# Tuning a minibinder against a DUF86 domain-containing protein

An isoleucine on a surface loop, with an aspartate a few residues to either side, marks this binding site on a DUF86 domain-containing protein from Thermoactinomycetaceae. Its designed partner is a helical minibinder of 89 residues.

Target sequence: MIYDVDTERIEIQLDYLEQCIRVMQETLEDLTQKPGLVSFFAASRAVHIAVECVIDVGSVMIDGFIMRDPGGYLDIIDILEDEQVVPSDGTGRLKEWVRLRDRLVRRYHEVDHEELASHLKDIGVFTAYTDWVRDYLTRELGPAYPKRKEGSR

Starting binder: DDEEEDEELEELFKKIKKEFKKKKKKKKKKKNKRYFKKFSRLINKFKRFLKYLKKFKKKGKHKKAKKIRKKLRKLYKRMRILLKIIKKD

Computed backbone of the complex, before any changes:
């Protein structure tokens, strides 16, 4: 009513982010104990897509909630903090993932198994991000935001 | 005239804040409490955008300042809508 927010697109992207989180969790042990290219590529791709989901959700929220225009991926995270979508202790964690994604895309040969595994110890910020976004949508949209059925996949 | 538009936006904001304050005193039903909270958040957002506008004007970033003015007008329209909801109740 007050806002025109594409909540259907947001939920599609949050669902896909949750799939990326599951892949990251499944590959973490392999990367630390028996590193191989299949696990490395699966984790790298999951990280890349997880960040894209975070950014796309942020972009949809920026447009729908009338937030300031971003200057890039890192600025999207700053805008979400400014609007109190993301708490201050989550901003730096999400930005670390954004920086890793850039390296995985542009400098992929410089990211080894050990470094990727060390980042995967903070998969939790992606789960937190889904909660922060849904909490914000509930607060700002109320009944206009239909809640997801528990246990959806 | 950008300076005239900026003065108009600040005057509109001043007037709508006064109107909100009067309605808050008159319409004390519990169902309006959430709308008052929403309006307060819109007030804070409008203030933040005014700070962005001042910052971009000071730095000579006139294209960004123009975009902020458009967003301020959109925010004002949303605040008017919310006040109409409270008035009907």
């Amino acid at each position: 009513m007050i806002y025109d927010v594409d909540t259907e697109r947001i939920e599609i992207q949050l669902d896909y982010l949750e799939q990326c989180i599951r892949v990251m969790q499944e590959t973490l042990e392999d990367l630390t104990q028996k590193p191989g290219l299949v696990s490395f590529f699966a984790a790298s791709r999951a990280v890349h897509i997880a960040v894209e989901c975070v950014i796309d959700v942020g972009s949809v929220m920026i447009d729908g909630f009338i937030m300031r225009d971003p200057g890039g991926y890192l600025d999207i995270i700053d805008i979400l903090e400014d609007e109190q979508v993301v708490p201050s202790d989550g901003t730096g964690r999400l930005k670390e993932w954004v920086r890793l994604r850039d390296r995985l895309v542009r400098r992929y040969h410089e990211v080894d198994h050990e470094e990727l595994a060390s980042h995967l110890k903070d998969i939790g910020v992606f789960t937190a991000y889904t909660d922060w976004v849904r909490d914000y949508l509930t607060r700002e949209l109320g009944p206009a935001y239909p809640k997801r059925k528990e246990g959806s996949r | 005239d950008d300076e005239e538009e900026d003065e108009e936006l600040e005057e509109l904001f001043k007037k709508i804040k006064k109107e909100f304050k009067k309605k808050k005193k008159k319409k004390k039903k519990k169902k309006n409490k959430r709308y008052f909270k929403k309006f307060s958040r819109l007030i804070n957002k409008f203030k933040r955008f005014l700070k962005y506008l001042k910052k971009f004007k000071k730095k000579g970033k006139h294209k960004k300042a123009k975009k902020i003015r458009k967003k301020l007008r959109k925010l004002y329209k949303r605040m008017r809508i919310l006040l109409k909801i409270i008035k009907k109740d």

All structures and binding outcomes here are computed, not measured.

At the start, the binder's second helix forms salt bridges with target E83 and E140. Its third helix lies against target I2 and I66 and pairs with target D69. Each candidate is made from the best design so far, called the reference, and compared with it.

1. R48K with K67R greatly improves predicted target engagement over the starting design. Binder position 48 gives up its salt bridge to target E83, while position 67 keeps its bridge to target D69. Arginine's broad guanidinium group may pair better with that carboxylate, but neither mutation is tested alone. This candidate becomes the reference.

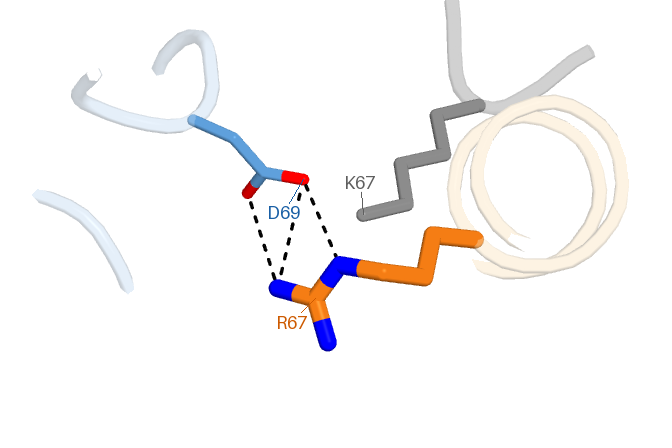
Binder mutation K67R beside target D69, with the old side chain gray, the new one orange and the target blue. Here and below, any dashes link polar atoms that lie close in one sampled model; some don't hold up in repeat predictions, and the text doesn't count them.

2. Predicted binding strength for the Y52T, R67M and L75F variant is lower than for the reference. The binder loses, respectively, a glancing contact with target R68, the salt bridge to D69 and packing against I66, and it adopts a different pose. Methionine cannot supply the missing charge, and phenylalanine may be too bulky, though their effects cannot be separated. The reference stands.

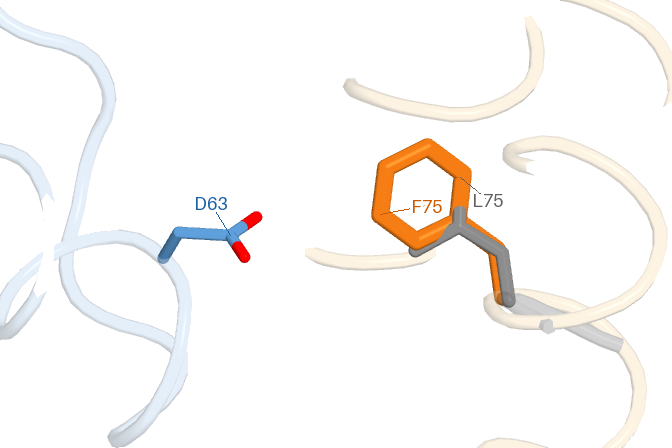
Binder mutation L75F with target D63, the old binder superimposed on the new pose.

3. Under K45R and Y52D, the modelled affinity hardly moves. Binder R45 retains the salt bridge to target E83 and the hydrogen bond to the F65 backbone, but not the bond to I66. Binder position 52 no longer grazes target R68, and binder L75 loses its packing on target I66. These losses appear to be minor or offset, and neither mutation is kept.

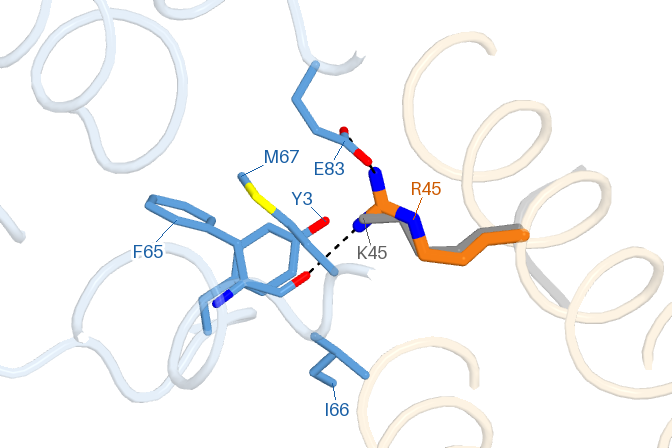
Binder mutation K45R among target Y3, F65, I66, M67 and E83.

4. The R78V variant is expected to bind more tightly than the reference. The arginine hydrogen-bonds to the backbone of target I2 and rests against I2 and Y3. Valine keeps only the packing with target I2, and binder L82 loses its own contact there. The contacts alone do not explain the gain, although a compact side chain may fit more easily beside the target's N-terminus. R78V is carried forward.

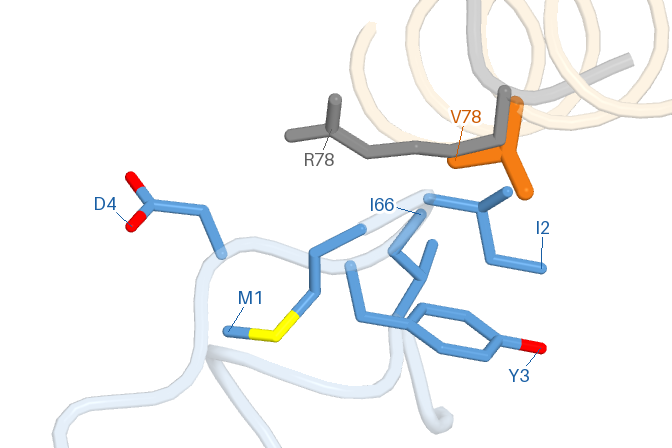
Binder mutation R78V beside target M1, I2, Y3, D4 and I66.

5. If R34F, K38I and K74R are engineered into the binder, the target is predicted to find it a tighter partner. Binder F34 settles against target G142, where arginine had no lasting contact, while binder I38 trades a hydrogen bond to the target E140 backbone for light contacts. Binder R74 packs against target I66 and engages D63 through both a salt bridge and a backbone hydrogen bond, whereas lysine only brushed these residues. Binder L82 also regains target I2. Any of the three mutations may contribute, and all enter the reference.

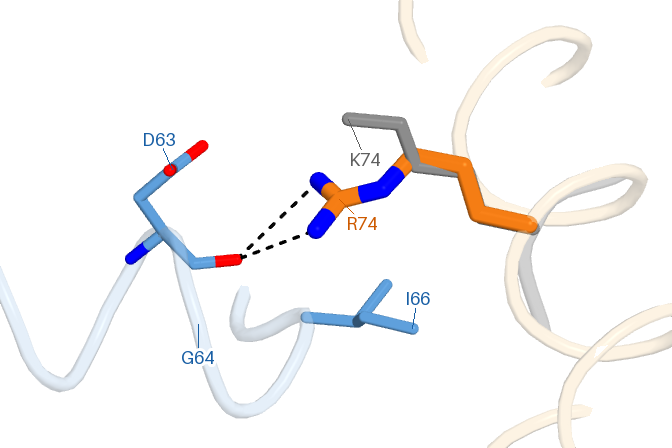
Binder mutation K74R with target D63, G64 and I66.

6. K37R improves computed target engagement relative to the reference. The lysine has no stable partner, but the arginine donates a hydrogen bond to the backbone of target R139. Nearby, binder F34 extends its packing to target E140. Arginine's longer reach plausibly secures this end of the interface, and the mutation is kept.

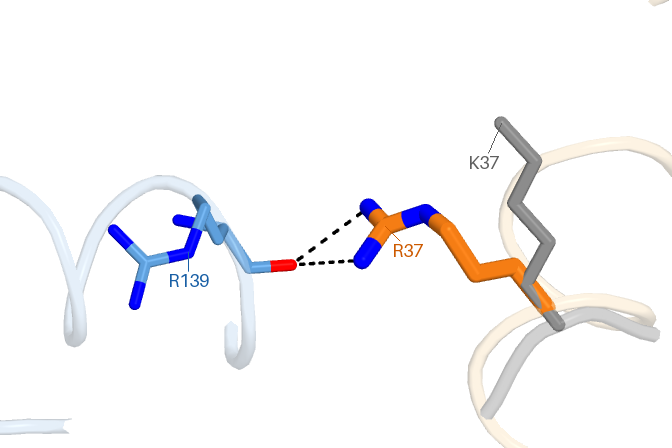
Binder mutation K37R beside target R139.

7. Binding strength for the F34Q variant is predicted to be lower than for the reference. The phenyl ring lies across target E140, L141 and G142, whereas glutamine hydrogen-bonds to the target R139 backbone. Binder R37 loses its bond to that backbone, and binder I38 loses its packing on target E140. A polar contact seems a poor substitute for a broad ring where this target helix ends, so the binder keeps F34.

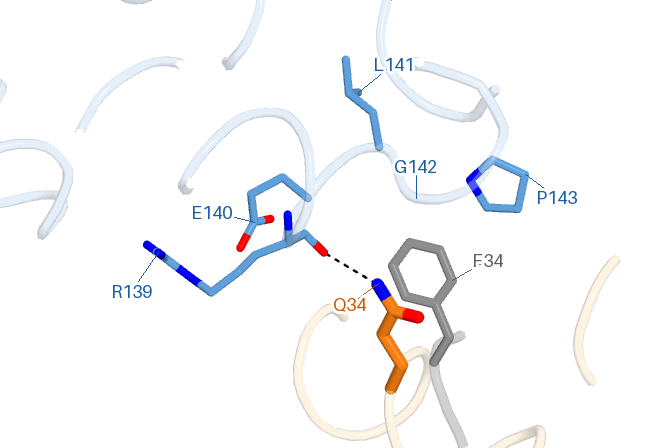
Binder mutation F34Q alongside target R139 through P143.

8. Under K48V and K71R, the computed affinity moves downward. Binder position 48 has no persistent contact before or after. Binder R71 preserves the lysine's interactions with target I66, M67 and D69 but no longer packs against R68. Arginine may fit this loop less snugly, or the β-branched valine may weaken the binder's helix. Both mutations are dropped.

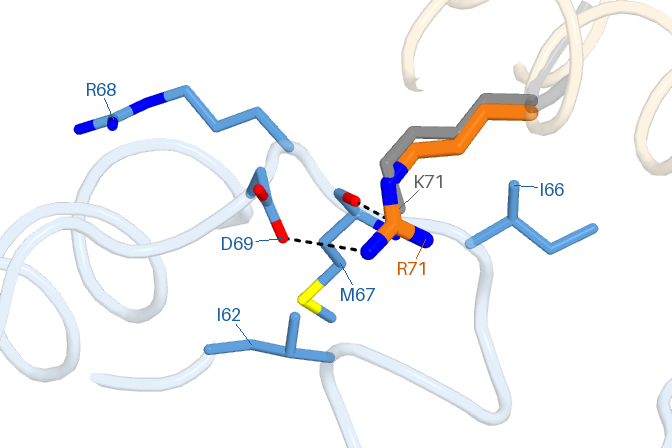
Binder mutation K71R with target I62, I66, M67, R68 and D69.

9. The R74L variant is expected to bind much less tightly than the reference. Leucine still lies against target I66, but it can form neither the salt bridge nor the backbone hydrogen bond with target D63. New packing between binder R41 and target E140 does not compensate. Because this is a single mutation, it points to the polar contacts as the main contribution of binder R74, which stays.

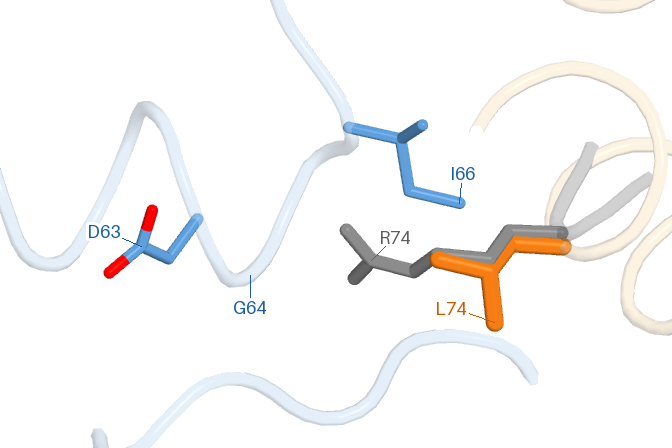
Binder mutation R74L with target D63, G64 and I66.

10. If K71Y is introduced, the target is predicted to find the binder a far looser partner. Tyrosine packs along target I66, M67 and R68 and hydrogen-bonds to the I66 backbone, but the D69 salt bridge and M67 backbone bond disappear. The pose shifts, so that binder K48 gains target D82, while binder F34 parts from target E140 and G142 and binder R37 from target R139. The loop appears to prefer a slender cation to a neutral ring, and the reference is unchanged.

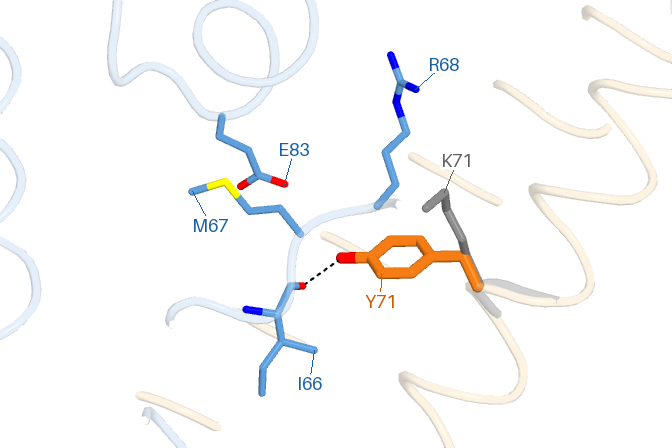
Binder mutation K71Y with target I66, M67, R68 and E83, the old binder superimposed on the new pose.

11. V78N leaves predicted target engagement comparable to the reference. Valine here touches target I2 and Y3, whereas asparagine packs against I2 and hydrogen-bonds to its backbone. Binder I81 loses target I2, and binder R41 gains packing on target E140. Together with candidate 4, this suggests that modest size matters more than polarity at binder position 78. Valine is retained.

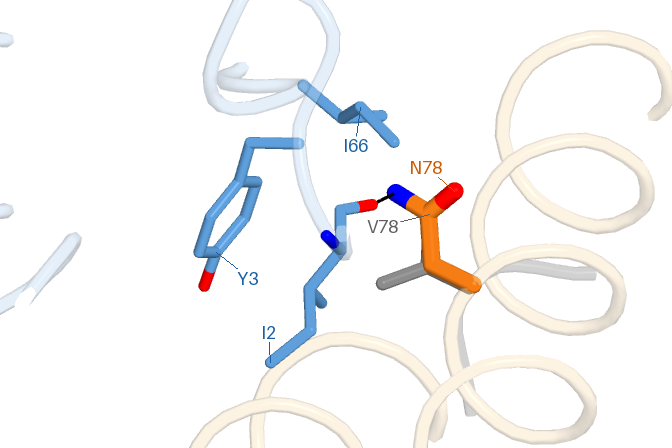
Binder mutation V78N beside target I2, Y3 and I66.

12. Modelled binding strength for the F34L, K45R and R74I variant is far lower than for the reference. Binder L34 only skims the target around L141 and G142, binder R45 reproduces the lysine's contacts, and binder I74 keeps target I66 but loses D63. Packing also rearranges elsewhere, including the loss of binder K71's contact with target R68. Candidate 9 makes the broken bonds to target D63 a likely cause, though the other changes may contribute. None is carried forward.

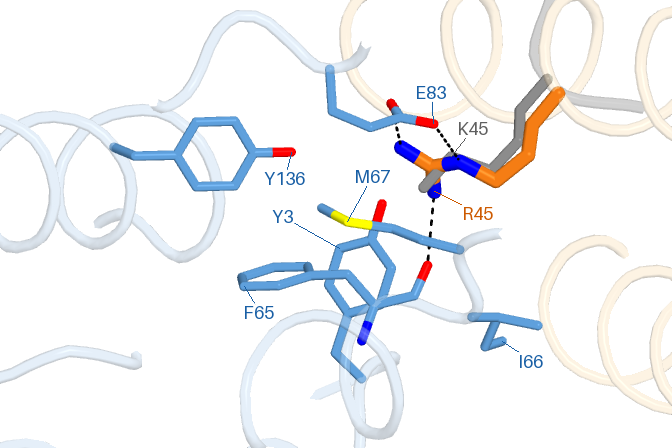
Binder mutation K45R among target Y3, F65, I66, M67, E83 and Y136.

13. Under K48L, the predicted affinity stays about level. Neither side chain makes a sustained contact with the target, so charge at binder position 48 appears dispensable. This casts suspicion on K71R in candidate 8, although leucine suits a helix better than the valine used there. The reference keeps its lysine.

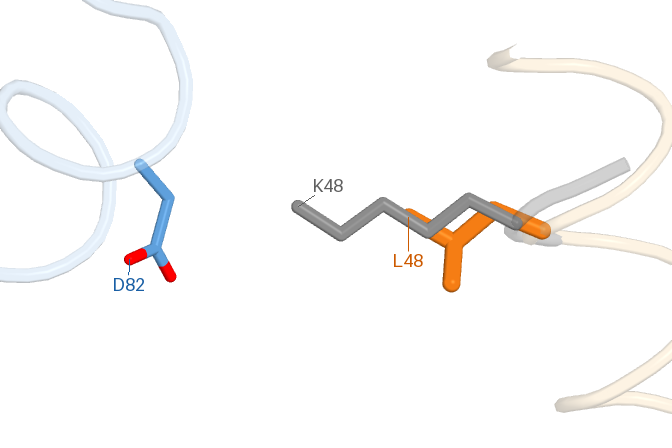
Binder mutation K48L with target D82.

14. The R37Y and R67K variant is expected to bind less tightly than the reference. Binder Y37 hydrogen-bonds to target E140 in place of the R139 backbone, and binder K67 scarcely reaches target D69. A new salt bridge from binder K48 to target E83 does not rescue the design. The result agrees with candidates 1 and 6 without isolating either position, and both arginines stay.

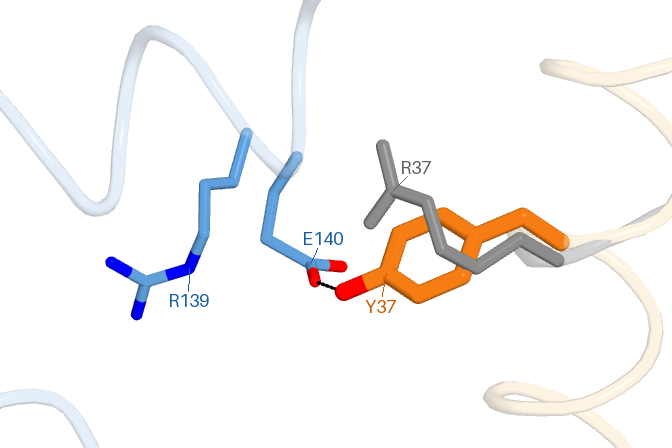
Binder mutation R37Y beside target R139 and E140.

15. If L75V and L82Q are built into the binder, the target is predicted to find it a looser partner. Binder V75 still meets target I66, and binder Q82 still meets target I2, although binder F34 loses target E140 amid other small rearrangements. The contacts give no clear explanation. A shorter side chain and a more polar one may simply cover these isoleucines less well. Both leucines are retained.

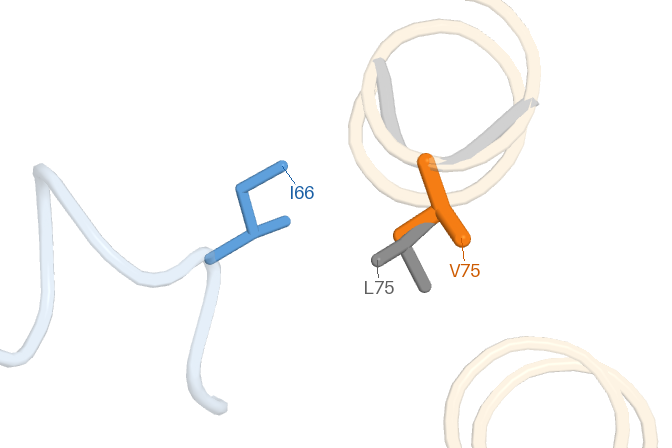
Binder mutation L75V beside target I66.

The best design overall is candidate 6, which carries R34F, K37R, K38I, R48K, K67R, K74R and R78V. It is predicted to bind far better than the starting design, and its interface is modelled with confidence.

Final binder: DDEEEDEELEELFKKIKKEFKKKKKKKKKKKNKFYFRIFSRLINKFKKFLKYLKKFKKKGKHKKAKRIRKKLRRLYKVMRILLKIIKKD

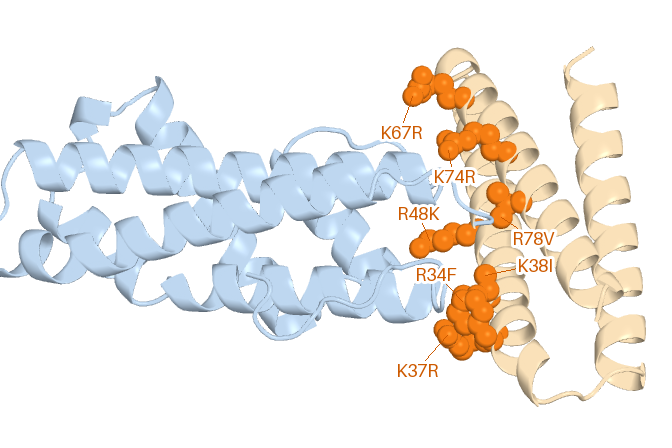
The final complex, with the target pale blue, the binder pale orange and side chains that differ from the start as orange spheres.

The predictions favor a binder that surrounds target I66 with packing while pairing cations with the neighboring aspartates. The clearest requirements are arginine at binder position 74, for target D63, and lysine at binder position 71, for target D69 and the M67 backbone. Combined mutations also support arginine at binder position 67. Against target R139 through G142, the favored binder presents phenylalanine at 34 and arginine at 37, while binder R41 and K45 maintain salt bridges to target E140 and E83.

Near target I2, binder position 78 does best with a compact residue such as valine or asparagine, and leucines at binder positions 75 and 82 are favored, though never tested singly. Binder position 48 accepts lysine or leucine. The changes to avoid are replacing the ring at binder position 34 with a polar side chain and, above all, placing neutral residues at binder positions 71 or 74.